Side-chain replacements in a minibinder against a Lucilia acylphosphatase-like protein

The target, an acylphosphatase-like domain-containing protein from Lucilia, has the sequence: MSHQIFSRDFHIEANIPEGLFEAFMVAQAKLLNLKGNIEKTAQGFKGHLEGEKETMEKLQYIVEKAEQFLSKIKTMIFSELKEIKQYTVENFSVKK

The starting binder, a helical protein of 64 residues, has the sequence: SREELIQRFLNAAKAYTADDPYPFRDRMREIVEDHRKRGDKELHDFNKEMLDAFEEFIREREAQ

Predicted starting complex, target first:
Amino acid sequence: MSHQIFSRDFHIEANIPEGLFEAFMVAQAKLLNLKGNIEKTAQGFKGHLEGEKETMEKLQYIVEKAEQFLSKIKTMIFSELKEIKQYTVENFSVKK
Amino acid sequence: SREELIQRFLNAAKAYTADDPYPFRDRMREIVEDHRKRGDKELHDFNKEMLDAFEEFIREREAQ
């Protein structure tokens, strides 16, 4: 079985207090065995993801559904998947 | 661990919904049902565990 590893970044414009979205994302990313980080920004959030294509696409779906319960998300942008040779990070964490 | 992830989410959700937990709970129920309808067992099961933990918090809050 050959599983390619991909990376992508995301940017979310949202008026959501620090804490909840990060905890949600850490839980979902770890469930899906995705690596990377999420960081609160002045306009919302930004982050980095590494993992298999199918799980990367699942996480995007999860984030899109999360808009329904947070309601304060204005935009979500996920970059194009880029193949990488190996993981560059060990875990998924909240970046300060 | 899975339990630690659920607890971290629960703690954040408690803080976020301190004034009114019911809208958040209702939206979580809809999302869990969506995963069930789509047949995504892994996402359903995990998000159901998160929902169950939050609903238990609500029941405890309502009890006294």

The site is a mostly helical face of the target. Leu20, Phe24, Ala27, Leu31, Ile62 and Phe69 supply nonpolar surface, accompanied by Gln28, Lys58, Tyr61 and Lys65 and by loops around Pro17 and Leu70. Three binder helices lie against it. All structures and binding effects here are computational predictions, with no experimental measurement behind them. Each step alters the running best, initially the starting binder, and is compared with it.

Step 1, p.Leu5Phe, is predicted to impair binding strongly. Leu5, in the binder's first helix, rests against target Ala27 and Lys30. With phenylalanine, the binder can no longer be placed reliably. A rigid ring may be too bulky this close to the target helix.

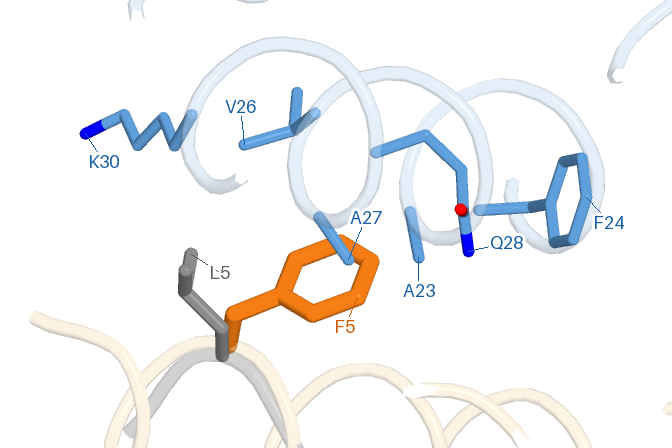
The p.Leu5Phe variant is overlaid on the earlier pose near target Ala27 and Lys30, with the old side chain gray, the new one orange and target residues blue. Only one of the repeated predictions is pictured each time, with dashes for its possible hydrogen bonds; the discussion ignores those that don't recur across predictions.

Step 2, p.Asp34Asn, is computed to be highly unfavorable. Asp34, in the binder's second helix, forms a hydrogen bond with target Tyr61 and a salt bridge with target Lys65. Asparagine has nearly the same shape but no charge, and it leaves the binding position uncertain, suggesting that the carboxylate matters in this design.

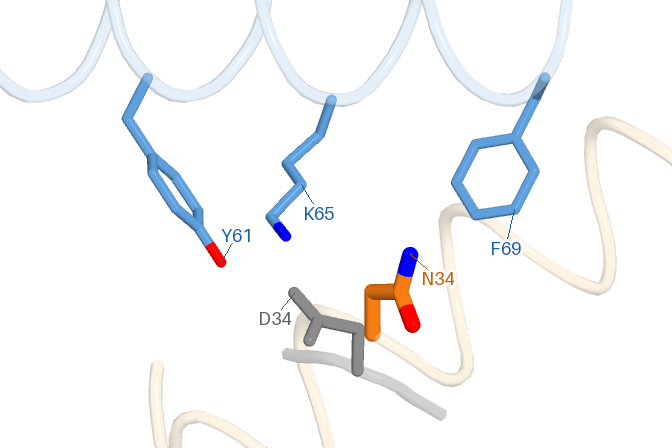
The p.Asp34Asn replacement is shown with target Tyr61, Lys65 and Phe69.

In step 3, p.Ala12Gly is predicted to impair binding severely. Binder Ala12 touches target Leu20, and the variant yields no trustworthy complex. Glycine removes a methyl group and makes a helix more flexible; either could contribute.

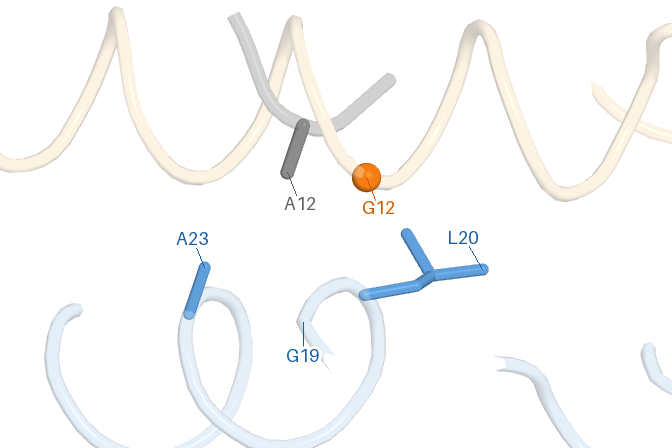
The p.Ala12Gly replacement is shown with target Gly19, Leu20 and Ala23.

Step 4 combines p.Leu5Met, p.Arg8His and p.Phe46Ile, and is computed to be very unfavorable. Besides Leu5, it alters binder Arg8, which grazes target Ala23, and binder Phe46, which covers target Ala27 and Leu31 from the third helix. No dependable arrangement emerges, and the loss cannot be assigned to one replacement. The running best is still the starting binder.

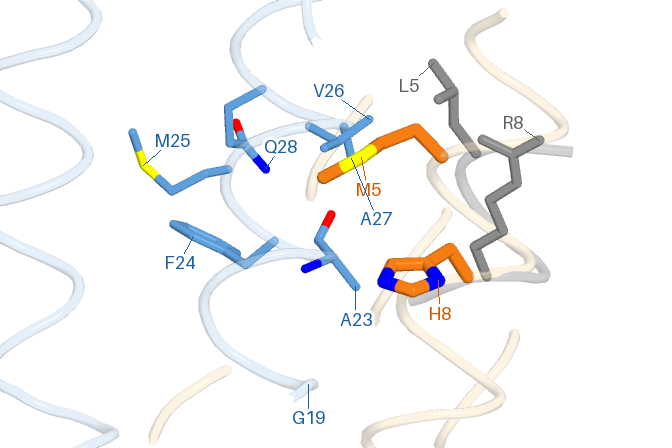
The p.Leu5Met and p.Arg8His replacements are overlaid on the earlier pose near target Ala23, Val26 and Ala27.

Step 5, p.Ile31Phe, is predicted to improve binding greatly. Binder Ile31 contacts only target Phe69, whereas phenylalanine also reaches target Phe24, Ile62 and Lys65. The ring appears to fill a hydrophobic hollow that isoleucine leaves partly empty. Elsewhere, binder Tyr16 gains a hydrogen bond to the backbone of target Leu70, and binder Phe24 leaves target Leu20. Binder Asp34 loses its contact and salt bridge with target Lys65, so that pairing seems dispensable here. The variant becomes the running best.

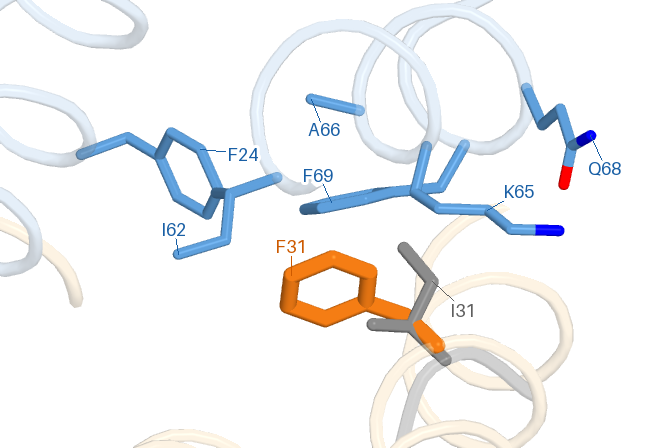
The p.Ile31Phe replacement is shown among target Phe24, Ile62, Lys65 and Phe69.

Step 6, p.Met50Phe, is computed to be strongly unfavorable. Met50, in the binder's third helix, lightly touches target Phe24, Ala27 and Gln28. Phenylalanine holds no lasting contact with the target, although binder Asp34 now leans on target Tyr61. A flexible chain may fit where a ring cannot.

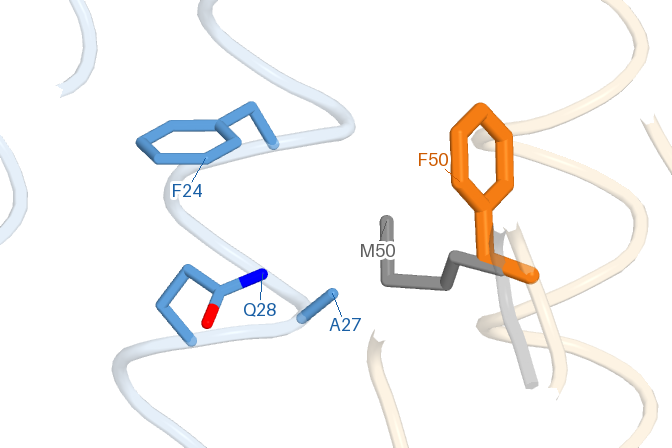
The p.Met50Phe replacement is shown with target Phe24, Ala27 and Gln28.

In step 7, p.Phe9Tyr is predicted to impair binding. Binder Phe9 lies against target Leu20 and Phe24; tyrosine keeps both and adds target Phe69. The added contact does not explain the loss, but a hydroxyl is plausibly costly among nonpolar groups, where it gives up water without an obvious new partner.

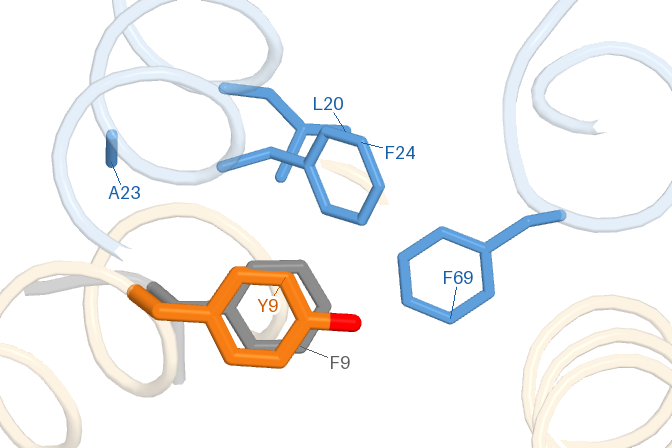
The p.Phe9Tyr replacement is shown with target Leu20, Phe24 and Phe69.

Step 8 brings together p.Ala13Met, p.Tyr16Trp and p.Phe24His, and is computed to be unfavorable. Binder Met13 meets target Leu20 more fully than alanine does. Binder Trp16 keeps target Pro17 and Leu20 and rests on Leu70, but lacks tyrosine's hydrogen bond to that residue's backbone. Binder His24 only brushes target Phe69, which phenylalanine contacts firmly. These losses may outweigh the added packing, though their separate effects are unknown.

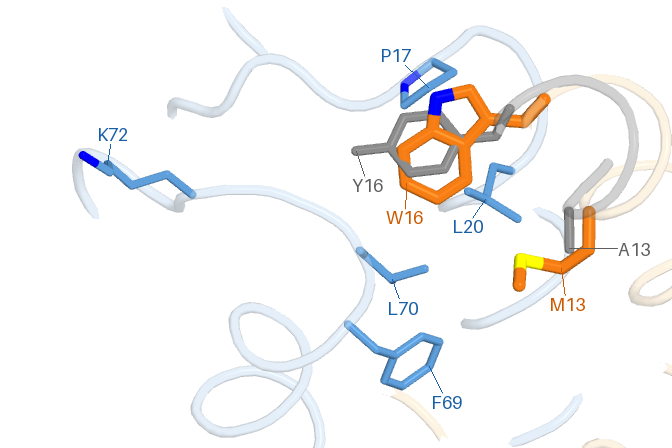
The p.Tyr16Trp and p.Ala13Met replacements are shown with target Pro17, Leu20 and Leu70.

Step 9, comprising p.Phe9Met, p.Arg38Glu and p.Leu43Phe, is predicted to impair binding sharply. It removes the binder ring beside target Leu20 and Phe24, reverses a charge beside target Tyr61, and enlarges the side chain against target Ile62. The variant has no well-defined placement, and any of the three could be responsible.

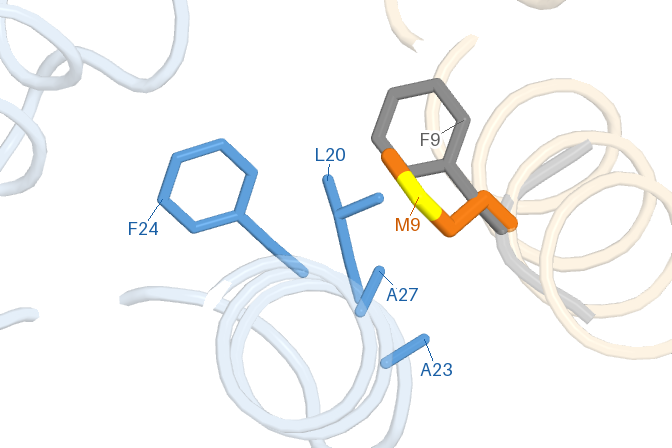
The p.Phe9Met replacement is shown with target Leu20, Phe24 and Ala27.

Step 10, p.Glu42Leu, is computed to be favorable. Position 42, in the binder's third helix, contacts target Leu31 both before and after. The partner is unchanged, so the benefit probably comes from presenting it with hydrocarbon in place of a charged side chain. Leu42 joins Phe31 in the running best.

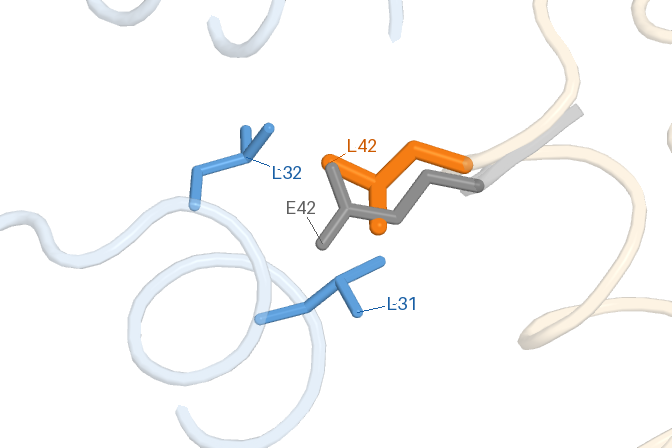
The p.Glu42Leu replacement is shown with target Leu31 and Leu32.

In step 11, p.Ala12Gly, p.Arg27Asp and p.Phe46Leu together are predicted to improve binding. Binder Gly12 retains only a faint contact with target Leu20. Binder Asp27 stays against target Gln68 and Phe69, without arginine's hydrogen bond to the Gln68 backbone. Binder Leu46 keeps target Ala27 and Leu31 and adds Gln28. The surroundings adjust too: binder Leu5 trades target Lys30 for Val26, binder Tyr16 gains packing against target Ile16 and Leu70, and binder Phe24 leaves target Leu70.

Smaller side chains may let the helices settle differently, but no single replacement earns the credit. The glycine that is so unfavorable alone in step 3 is accommodated in this setting, a reminder that a replacement's effect can depend on its background. All three enter the running best.

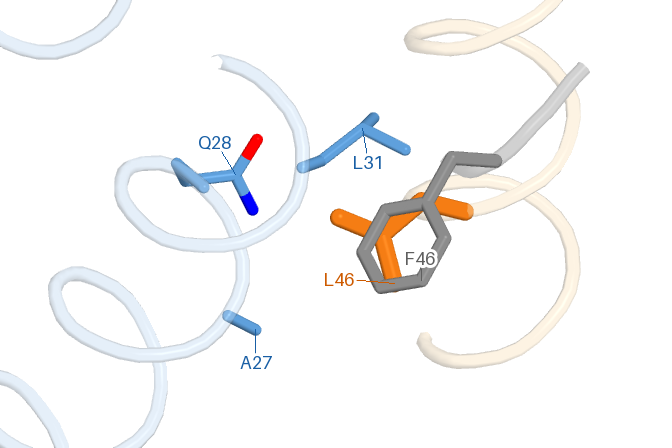
The p.Phe46Leu replacement is shown with target Ala27, Gln28 and Leu31.

Step 12, p.Ala13Asn, is computed to be markedly unfavorable. Binder Ala13 just reaches target Leu20, and with asparagine the docking becomes uncertain. A polar amide may suit this nonpolar neighbor poorly, and asparagine is a weak helix former, here placed directly after a glycine.

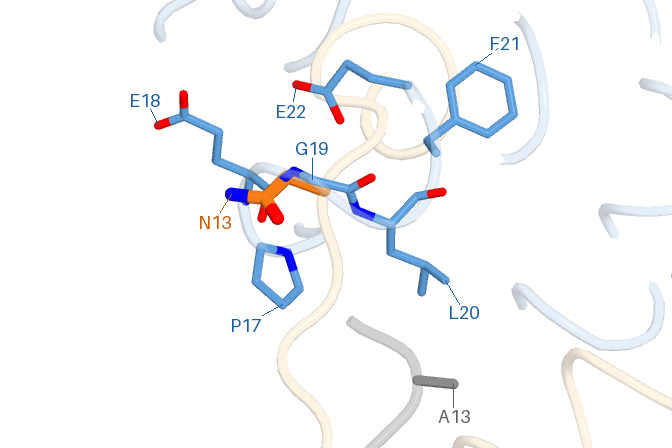
The p.Ala13Asn variant is overlaid on the earlier pose near target Pro17, Gly19 and Leu20.

Step 13 combines p.Tyr16Trp, p.Phe24Met and p.Glu30Asp, and is predicted to impair binding strongly. In the running best, binder Tyr16 nestles among target Ile16, Pro17, Leu20, Leu70 and Lys72, hydrogen bonding to the backbone of Ser71 and Lys72. Tryptophan preserves the packing but neither bond. Binder Met24 still contacts target Phe69, and binder position 30 still skims target Gln68. The missing bonds are a likely cause, echoing step 8, although tryptophan is never tested alone.

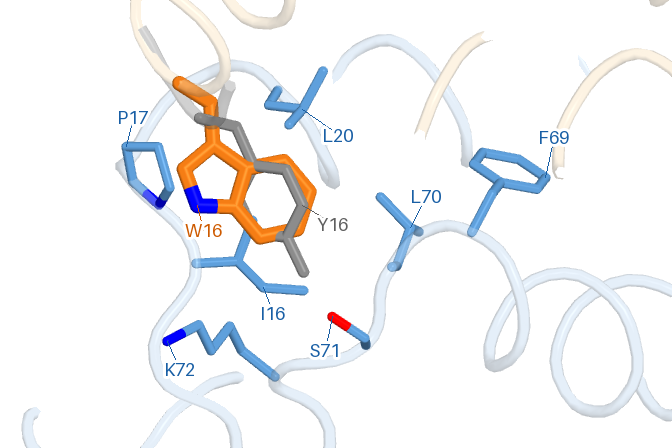
The p.Tyr16Trp replacement is shown with target Ile16, Pro17, Leu20, Leu70, Ser71 and Lys72.

In step 14, p.Leu42Phe is computed to be highly unfavorable. The ring contacts target Leu31, as leucine does, and finds no new partner. Across the interface, binder Tyr16 loses its hydrogen bonds to target Ser71 and Lys72, so the extra bulk may shift the whole binder. Taken with step 10, this suggests that position 42 needs modest size as well as hydrophobicity.

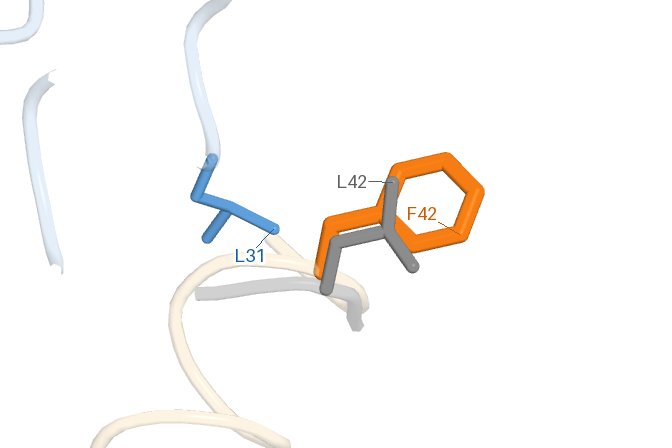
The p.Leu42Phe replacement is shown with target Leu31.

Step 15, comprising p.Glu3Gln, p.Arg8Phe and p.Arg38Met, is predicted to impair binding. Binder position 3 has no persistent target contact in either form. Binder Phe8 settles on target Ala23 and Val26, where arginine only skims Gly19 and Ala23, while binder Met38 loosens the contact with target Tyr61. Binder Leu5 moves from target Val26 to Lys30, binder Phe24 reaches target Leu20, and binder Asp34 gains a hydrogen bond to target Gln68. Binder Tyr16 again loses its backbone bonds, which may offset these gains, but the individual replacements are not resolved.

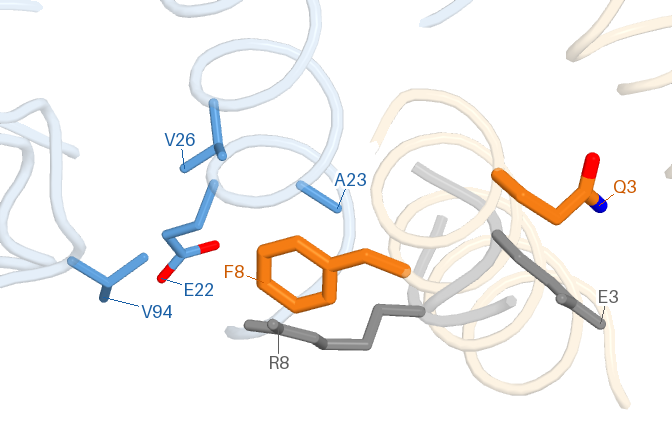
The p.Arg8Phe and p.Glu3Gln replacements are shown with target Glu22, Ala23 and Val26.

Step 16 introduces p.Leu5Tyr, p.Phe9Leu and p.Phe31Leu, and is computed to be very unfavorable. It puts a ring beside target Val26 and Ala27 and removes two binder rings that both contact target Phe24 and Phe69. No convincing complex results. This agrees with steps 1 and 5, without showing which replacement matters most.

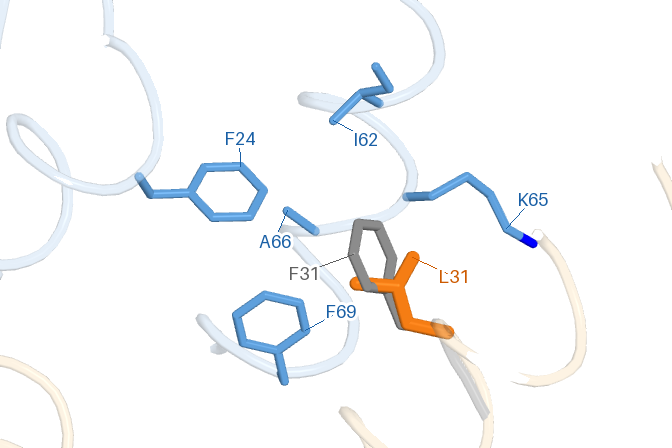
The p.Phe31Leu replacement is overlaid on the earlier pose among target Phe24, Ile62, Lys65, Ala66 and Phe69.

Step 17 applies p.Phe9Tyr to the present running best and is predicted to impair binding severely. Binder Phe9 now reaches target Phe69 as well as Leu20 and Phe24, and tyrosine loses the Phe69 contact. Binder Tyr16 also loses its bonds to the target backbone and its packing against target Lys72. Tyrosine is thus disfavored whether it gains Phe69, as in step 7, or loses it, pointing to the hydroxyl as the likely difficulty.

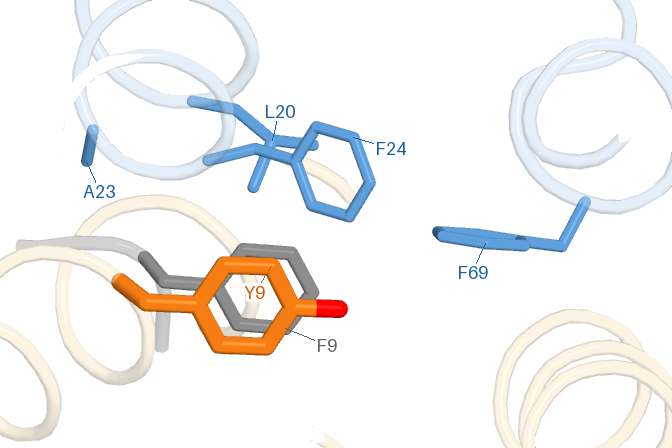
The p.Phe9Tyr replacement is shown with target Leu20, Ala23, Phe24 and Phe69.

Step 18, p.Asn47Gly, is computed to be strongly unfavorable. Binder Asn47 forms a hydrogen bond with target Gln28. Glycine cannot supply this side-chain bond and may also loosen the third helix, and the binder's placement becomes unreliable.

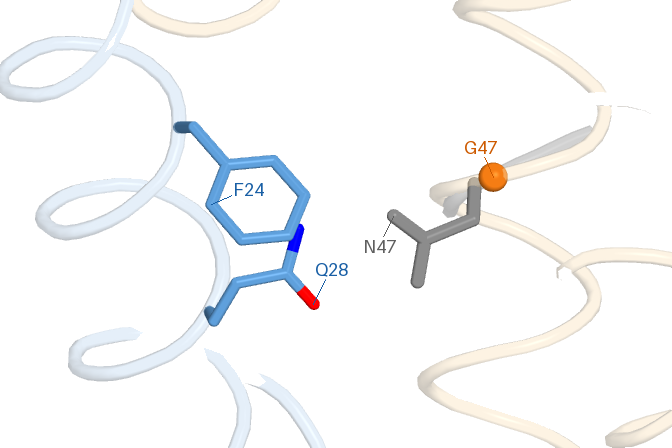
The p.Asn47Gly variant is overlaid on the earlier pose near target Phe24 and Gln28.

The best design overall is the product of step 11, carrying p.Ala12Gly, p.Arg27Asp, p.Ile31Phe, p.Glu42Leu and p.Phe46Leu. Its interface is modelled with confidence, and it is predicted to bind far better than the starting binder.

Its sequence is: SREELIQRFLNGAKAYTADDPYPFRDDMREFVEDHRKRGDKLLHDLNKEMLDAFEEFIREREAQ

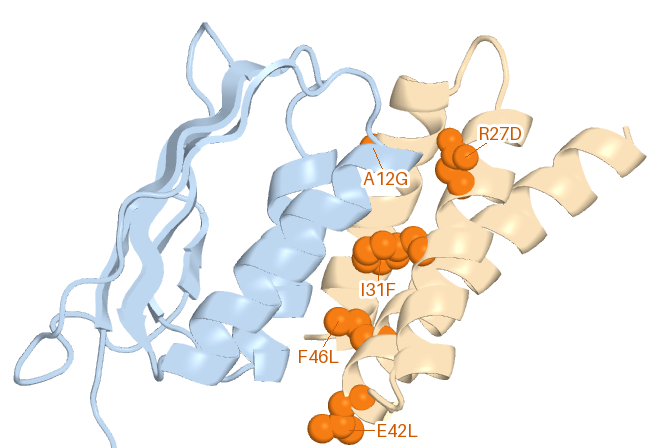
The whole final complex is shown with the target pale blue, the binder pale orange and side chains that differ from the start as orange spheres.

For this target, the predictions favor an aromatic center, with phenylalanine at binder positions 31 and 9 against target Phe24 and Phe69. Around it they favor aliphatic side chains: binder Leu5 at target Val26 and Ala27, binder Leu42, Leu43 and Leu46 around target Leu31, and binder Met50 at target Phe24. The evidence is direct for Leu42, whereas Leu46, like Gly12 and Asp27, is supported only as part of a group.

The predictions also favor keeping the polar anchors: binder Tyr16 at the backbone of target Ser71 and Lys72, binder Asn47 at target Gln28, and binder Asp34 at target Tyr61. They disfavor phenylalanine at binder positions 5, 42 and 50, a hydroxyl at 9, asparagine at 13 or 34, and glycine at 47. Added bulk is predicted to help where there appears to be a hollow to fill, as at position 31, and extra contacts elsewhere count for little if Tyr16 loses its hold on the target loop.